# Mutations at the interface of a minibinder and a MAM domain

The target was the MAM domain of thyroid hormone-induced protein B from *Xenopus laevis*.

Target sequence: GKCTFEKNDCGFEQEWQRRGIWHRIQGRTPTFYTGPNGDHTSGVGYYMYIEATNMVFGQKAKLISRPLRAVAGKQCLTFYYHMYGAGTGLLNVYLTKEGDINKDTLLWTRKGEQSITWLKAQMEYESEQQHKIVFEAVRGISIRSDIAIDDILFQNGPCND

Starting binder sequence: GPNFEKMSREELIEYVKYEIAFVLTKIIEVLDEIAEYTKGKDKELTKELKRIIEILAEIILNL

Backbone model:
Amino acid sequence: GKCTFEKNDCGFEQEWQRRGIWHRIQGRTPTFYTGPNGDHTSGVGYYMYIEATNMVFGQKAKLISRPLRAVAGKQCLTFYYHMYGAGTGLLNVYLTKEGDINKDTLLWTRKGEQSITWLKAQMEYESEQQHKIVFEAVRGISIRSDIAIDDILFQNGPCND
Amino acid sequence: GPNFEKMSREELIEYVKYEIAFVLTKIIEVLDEIAEYTKGKDKELTKELKRIIEILAEIILNL
């Protein structure tokens, strides 16, 4: 299934934190010299982002998928991300399997400024257990460190790209 | 302001830690802007500013 964030947050949940959460937003982010001017597809739609201004250095914000059923074989996760700003921190993607004690598997990571544009991320994973995908943003050193994601797609089979 | 009267000891400790981290983060942001300005102009000062930022960041991570 595909999540464009246009109608809702697609069942993603967040761990409670004082100020470090993902926000569903439309259009340009508030802080100059960071963040996208709009969503990946239309420029006027919705996407998810973290707002660094009200976060502390190193603070993590986790956006956690609905439970995903166990499937045999490869799965492909595709999403778009925006990491623009001199002080941008980390964006991580984890696989968390139901019943695994103390085990998150790091599937993908990016650190620091990547591009003024939206970029595509694509990764394969397998899970024979019920699982969740976790998007984790880590606040960098500067208020110019907004991180955004959009257009999350889960597909059966290996990535075709 | 927060309602301190309704907070447990543990909640007060976490509140204090977060407020300290927030203040330190704002100090880091100011130092980082200054270091970006001095970059290429005063190498020794830039190096010292980055060292102070690292110290402050470490304090936050160990709160």

All structures and binding outcomes described here were predicted by computation rather than measured.

## 1. Glu29 to Ala and Ala57 to Gln

If Glu29 was changed to Ala and Ala57 to Gln, binding was predicted to be poorer. In the starting design, which served as the baseline, Glu29 formed a salt bridge with target Arg139 and lay against target Ile143, while Ala57 touched target Phe57. The mutant could not be placed reliably on the target. Either the lost charge or a larger, polar group beside the aromatic ring could have been responsible.

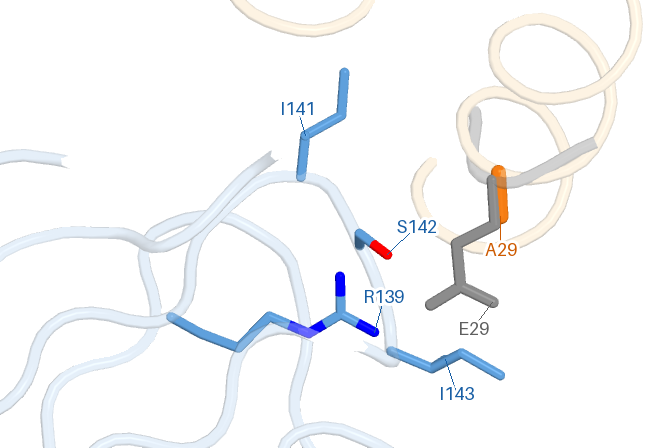
Binder Glu29 to Ala, with the old side chain in gray, the new one in orange, and target Arg139, Ile141, Ser142 and Ile143 in blue. Only one of the repeated predictions is pictured each time, with dashes for its possible hydrogen bonds; the text goes by what most predictions agree on, which may be fewer bonds.

## 2. Glu33 to Arg

By prediction, Glu33 to Arg left the binder holding the target about as tightly. Glu33 had paired with target Arg144, whereas the arginine found no lasting partner. Since even a charge reversal was tolerated, this salt bridge probably contributed little in the starting design. The baseline kept Glu33.

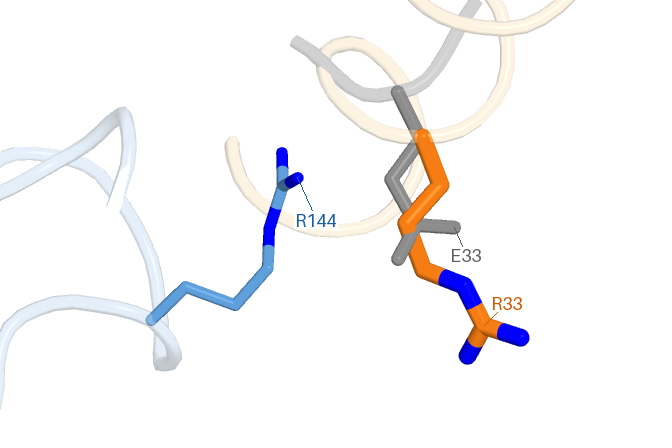
Binder Glu33 to Arg, shown with target Arg144.

## 3. Tyr18 to Val and Lys26 to Glu

Following Tyr18 to Val and Lys26 to Glu, the modelled complex showed severely impaired binding. Tyr18 had rested against target Arg18, Arg19 and Val56 and hydrogen-bonded to the backbone of target Asn54. Lys26 had bonded to the backbone of target Thr53, close to the like charge of target Arg139. No dependable bound arrangement emerged, so any relief of that repulsion was apparently outweighed. Neither mutation was kept.

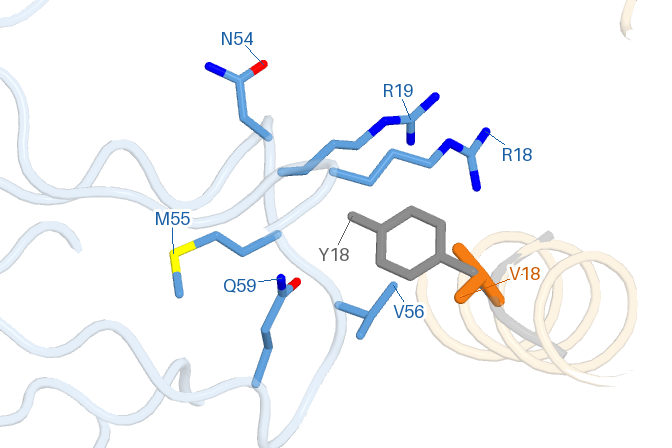
Binder Tyr18 to Val, with target residues including Arg18, Arg19, Asn54 and Val56.

## 4. Tyr18 to Phe and Ile60 to Val

Introduced together, Tyr18 to Phe and Ile60 to Val were roughly neutral for predicted binding. Phenylalanine preserved the ring contacts with target Arg18, Arg19 and Val56 but, lacking a hydroxyl, lost the hydrogen bond to target Asn54. Valine still reached target Phe57, as isoleucine had. The hydroxyl and the extra carbon thus seemed dispensable, and the baseline stood.

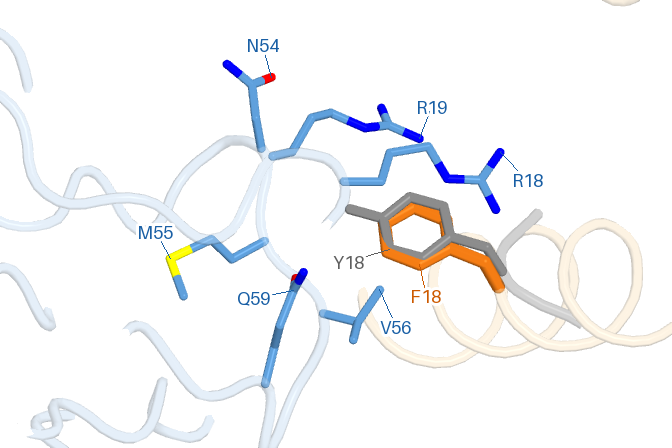
Binder Tyr18 to Phe, shown with target Arg18, Arg19, Asn54 and Val56.

## 5. Ala57 to Ile

The expectation from modelling was that Ala57 to Ile weakened binding. The alanine methyl had sat against target Phe57, and with isoleucine the binder's position became uncertain. Added hydrophobic surface was evidently not enough, perhaps because a larger side chain disturbed the fit around the ring. Alanine was retained.

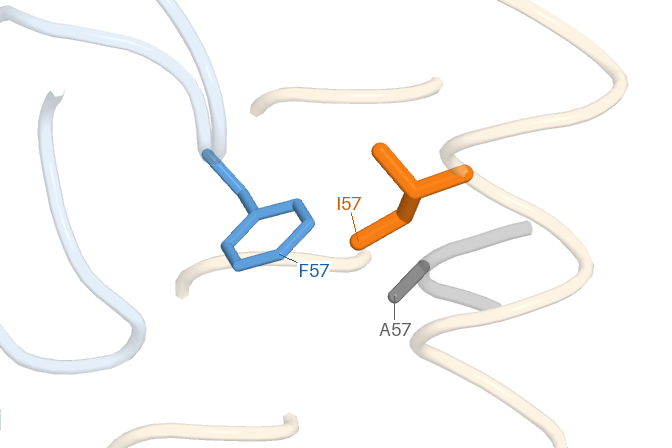
Binder Ala57 to Ile beside target Phe57, with the mutant overlaid on the baseline pose.

## 6. Ala21 to Val

With the binder carrying Ala21 to Val, its computed affinity fell sharply. Ala21, on the first helix, had touched target Val56, and the mutant yielded no trustworthy complex. Valine branches next to the backbone and suits helices less well than alanine, so it may have hindered the close approach of this helix. The mutation was discarded.

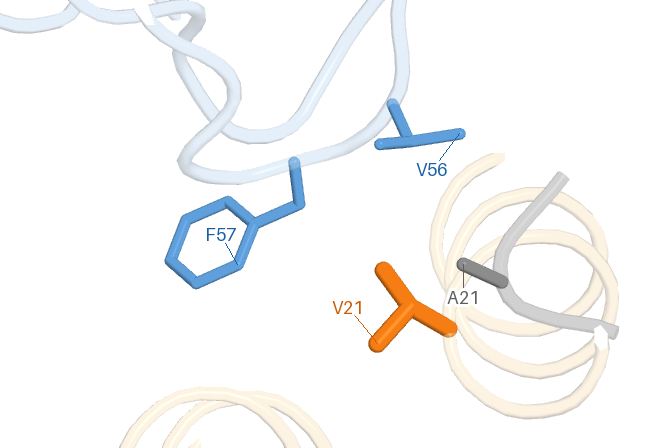
Binder Ala21 to Val, shown with target Val56 and Phe57.

## 7. Glu29 to Asp

When Glu29 was shortened to Asp, binding was predicted to be better. Aspartate kept both the salt bridge with target Arg139 and the contact with target Ile143. Elsewhere, binder Tyr18 gained a hydrogen bond to the backbone of target Arg18, binder Asp32 paired with target Arg144, and binder Lys26 no longer lay near target Arg139. The shorter acid may have let the helix settle more favorably. This mutant became the baseline.

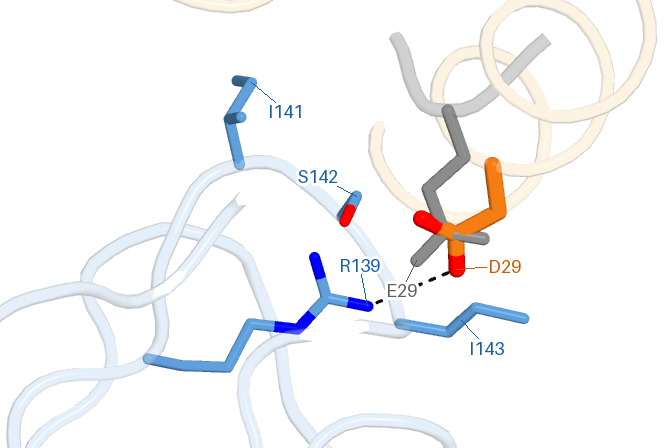
Binder Glu29 to Asp, shown with target Arg139, Ile141, Ser142 and Ile143.

## 8. Ala21 to Glu and Asp32 to Glu

Ala21 to Glu and Asp32 to Glu left the binder, as modelled, holding the target less tightly. Glu21 still touched target Val56, but brought a charge to a nonpolar contact. Glu32 lay against target Ser142 and gave up the salt bridge that aspartate had made with target Arg144. The effects could not be separated, and neither mutation was carried forward.

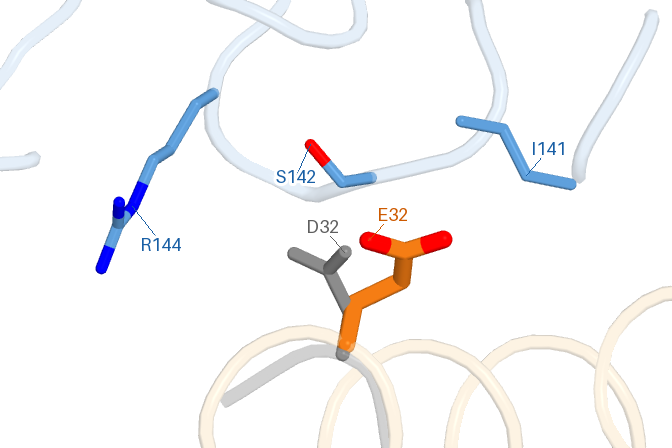
Binder Asp32 to Glu, shown with target Ile141, Ser142 and Arg144.

## 9. Tyr18 to Asp and Asp29 to Tyr

After Tyr18 to Asp and Asp29 to Tyr, the complex showed greatly impaired predicted binding. The exchange removed the ring that had rested on target Arg18 and Val56, along with the acid that had paired with target Arg139. The mutant had no well-defined placement, so its contacts could not be read. A bulky, neutral residue at position 29 was one plausible cause. The baseline was unchanged.

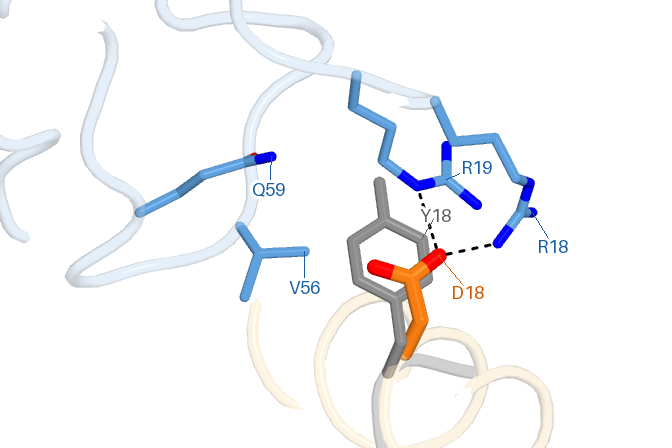
Binder Tyr18 to Asp, shown with target Arg18, Arg19, Val56 and Gln59.

## 10. Tyr18 to Asp and Asp32 to Val

Introduced into the baseline, Tyr18 to Asp and Asp32 to Val were a large improvement for predicted binding. Asp18 traded the tyrosine's ring contacts and backbone hydrogen bond for salt bridges with target Arg18 and Arg19. Val32 touched target Ser142, replacing an ion pair with target Arg144. Binder Glu19 also gained a salt bridge with target Arg19, and binder Thr25 came against target Phe57.

Charge complementarity offered a likely explanation, though valine may have contributed too. The result also suggested that Tyr29 had been the main liability in the preceding mutant. Both mutations joined Asp29 in the baseline.

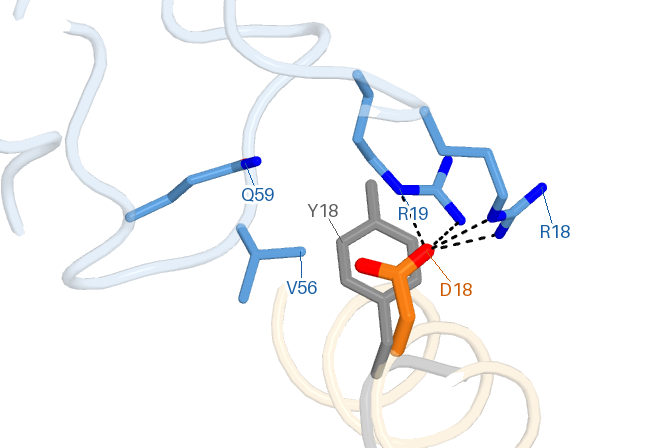
Binder Tyr18 to Asp, drawn alongside target Arg18, Arg19, Val56 and Gln59.

## 11. Thr25 to Tyr and Ile53 to Trp

The prediction was that Thr25 to Tyr with Ile53 to Trp greatly weakened binding. Thr25 had fitted against target Val56 and Phe57 and hydrogen-bonded to the latter's backbone, while Ile53 on the second helix had touched target Ile141. No convincing complex was obtained, possibly because the aromatic side chains overfilled these sites. Both mutations were dropped.

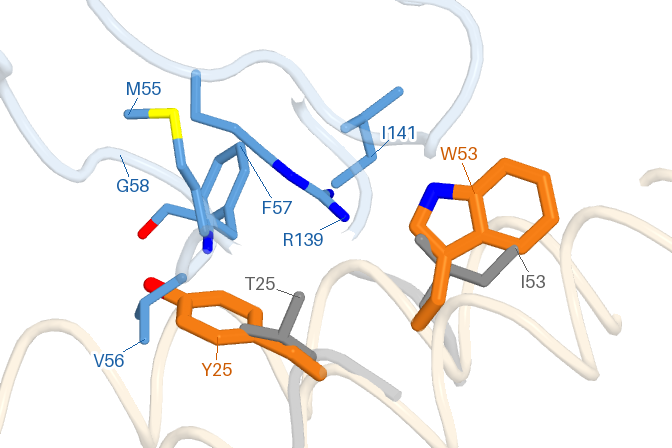
Binder Thr25 to Tyr and Ile53 to Trp, overlaid on the baseline pose with target Val56, Phe57, Arg139 and Ile141.

## 12. Asp29 to Glu and Glu33 to Pro

Once the binder carried Asp29 to Glu and Glu33 to Pro, its predicted affinity fell steeply. Glu29 still met target Arg139 and Ile143, but Pro33 lost the link to target Arg144. Binder Thr25 and Val32 also lost their packing against target Phe57 and Ser142, respectively. The mutant reversed an earlier gain, and proline, which lacks a backbone amide hydrogen, may have distorted the helix as well. The baseline stood.

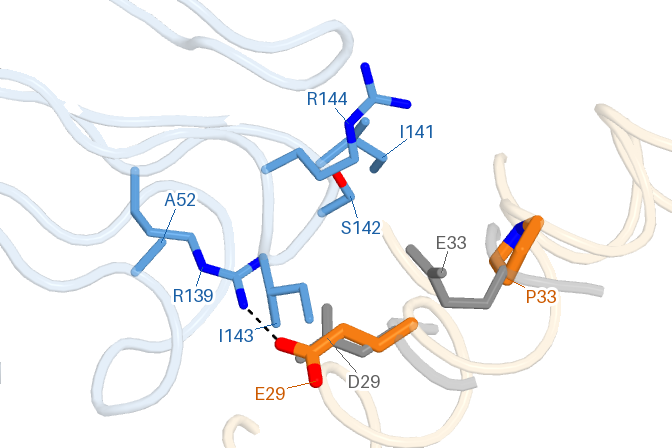
Binder Asp29 to Glu and Glu33 to Pro, with target residues including Arg139, Ser142, Ile143 and Arg144.

## 13. Val32 to Glu and Ala57 to Ile

If Val32 was changed to Glu and Ala57 to Ile, binding was expected to be much poorer. Position 32 shifted its contact from target Ser142 to the nonpolar Ile141. Ile57 reached both target Phe57 and Ile141, but binder Ile53 lost touch with that isoleucine, and binder Ile60 and Leu61 with the ring. Consistent with mutant 5, the larger residue may have propped the second helix away, although Glu32 could have shared the blame. Neither was kept.

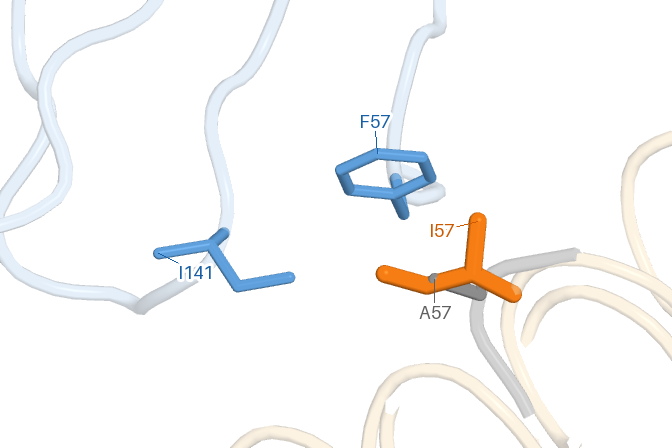
Binder Ala57 to Ile, shown with target Phe57 and Ile141.

## 14. Asp18 to Glu and Ile60 to Phe

By computation, Asp18 to Glu and Ile60 to Phe left the binder attached far less tightly. Glu18 paired with target Arg18 but no longer with Arg19. Phe60 extended from target Phe57 to Val56, and binder Glu33 came against target Ile143, yet binder Ala21, Ile53 and Ala57 lost their nonpolar contacts. The longer acid, the larger ring or both may have unseated the helices. The baseline was retained.

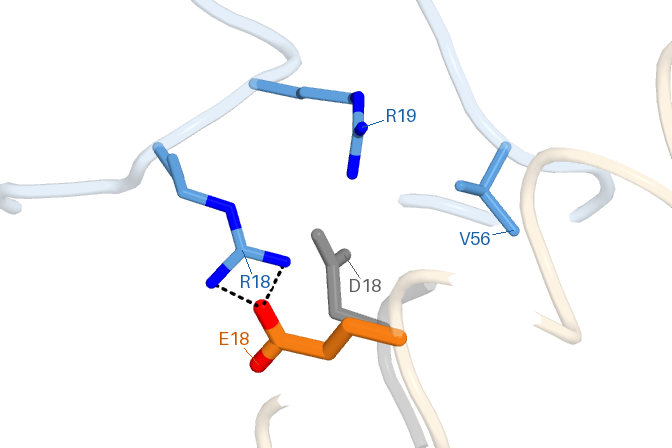
Binder Asp18 to Glu, shown with target Arg18, Arg19 and Val56.

## 15. Lys26 to Gln and Ile60 to Arg

Following Lys26 to Gln and Ile60 to Arg, the modelled complex showed impaired binding. Gln26 lost the lysine's hydrogen bond to the backbone of target Thr53. Arg60 kept contact with target Phe57, bonded to its backbone and also reached target Val56. These additions apparently did not offset the missing lysine or the cost of a charge beside a nonpolar patch. The mutant was set aside.

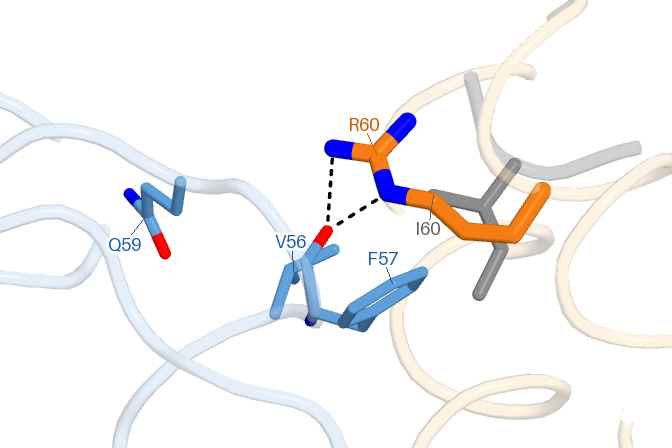
Binder Ile60 to Arg, shown with target Val56, Phe57 and Gln59.

## 16. Glu19 to Arg and Glu33 to Lys

Introduced as a pair, Glu19 to Arg and Glu33 to Lys were a major setback for predicted binding. Position 19 exchanged salt bridges with target Arg18 and Arg19 for a positive charge near the latter. Lys33 only grazed target Ile143, while binder Glu36 took over the pairing with target Arg144. Binder Tyr15 and Thr25 lost packing against target Arg18 and Phe57, respectively. Since position 33 had tolerated arginine earlier, repulsion at position 19 seemed the likelier cause. Both glutamates stayed.

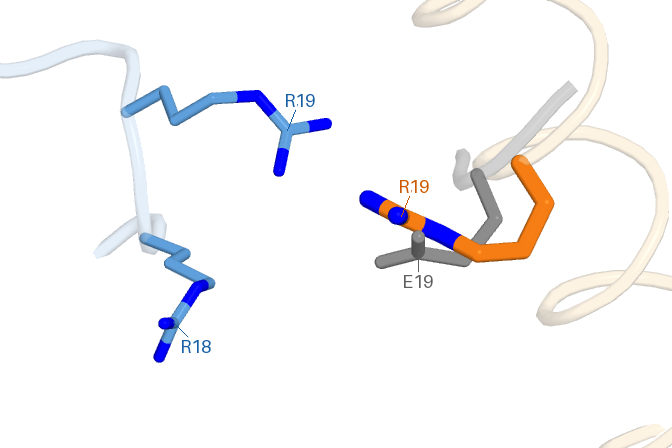
Binder Glu19 to Arg, shown with target Arg18 and Arg19.

## 17. Thr25 to Tyr and Ile60 to Phe

Modelling suggested that Thr25 to Tyr with Ile60 to Phe weakened binding severely. Both original residues had touched target Phe57, and the mutant's binding geometry was unresolved. Each replacement had already appeared in an unfavorable pair, which fitted crowding around that ring, but neither was tested alone. The baseline did not change.

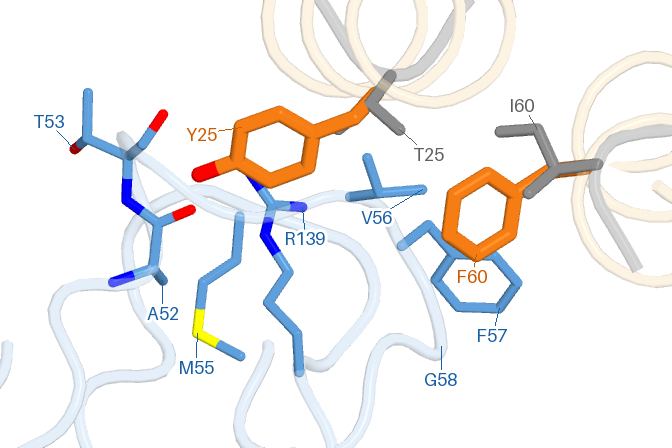
Binder Thr25 to Tyr and Ile60 to Phe, overlaid on the baseline pose with target Met55, Val56, Phe57 and Arg139.

## 18. Asp18 to Gly and Thr25 to Glu

With Asp18 to Gly and Thr25 to Glu in the binder, its expected affinity dropped greatly. Glycine removed the acid facing target Arg18 and Arg19 and may have loosened the helix. Glutamate put a long, charged side chain where threonine had fitted against target Val56 and Phe57. No reliable complex was available to distinguish these effects, and neither mutation was adopted.

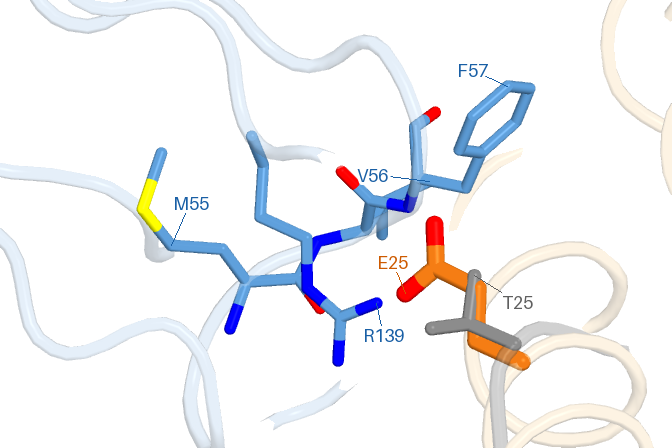
Binder Thr25 to Glu, overlaid on the baseline pose with target Met55, Val56, Phe57 and Arg139.

## The final design and the target's preferences

The best design was mutant 10, which carried Tyr18 to Asp, Glu29 to Asp and Asp32 to Val. It was predicted to bind far better than the starting binder, and its interface was modelled with confidence.

Final binder sequence: GPNFEKMSREELIEYVKDEIAFVLTKIIDVLVEIAEYTKGKDKELTKELKRIIEILAEIILNL

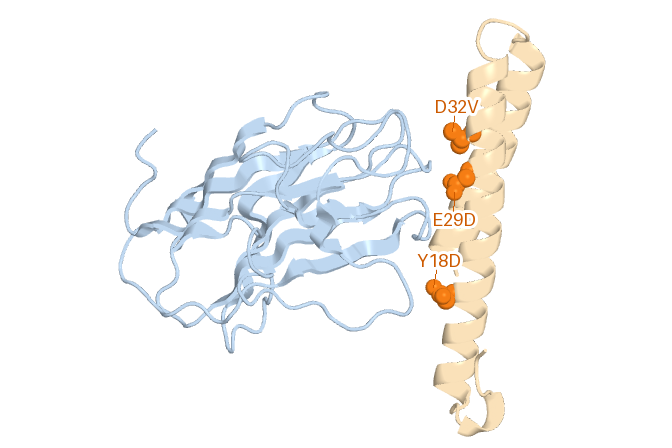
The whole final complex, with the target in pale blue, the binder in pale orange and the side chains that differ from the start as orange spheres.

The predictions favored acids facing the target's arginines: binder Asp18 and Glu19 opposite target Arg18 and Arg19, and binder Asp29, in preference to glutamate, opposite target Arg139. Pairing with target Arg144 seemed less important, since binder position 33 tolerated arginine and the best design had valine at position 32.

Around target Val56, Phe57 and Ile141, they favored a close, largely nonpolar fit. The binder supplied this through small Ala21 and Ala57, aliphatic Ile28, Ile53, Ile60 and Leu61, and Thr25, which, like Lys26, also hydrogen-bonded to the target backbone. Binder Tyr15 and Phe22 added ring contacts but were never varied.

The predictions argued against valine at binder position 21 and isoleucine at 57. On the less direct evidence of paired mutations, they also disfavored large aromatics at 25, 29, 53 and 60, charges at 21, 25 and 60, glutamate at 18 or 32, a positive charge at 19, and proline or glycine within the first helix.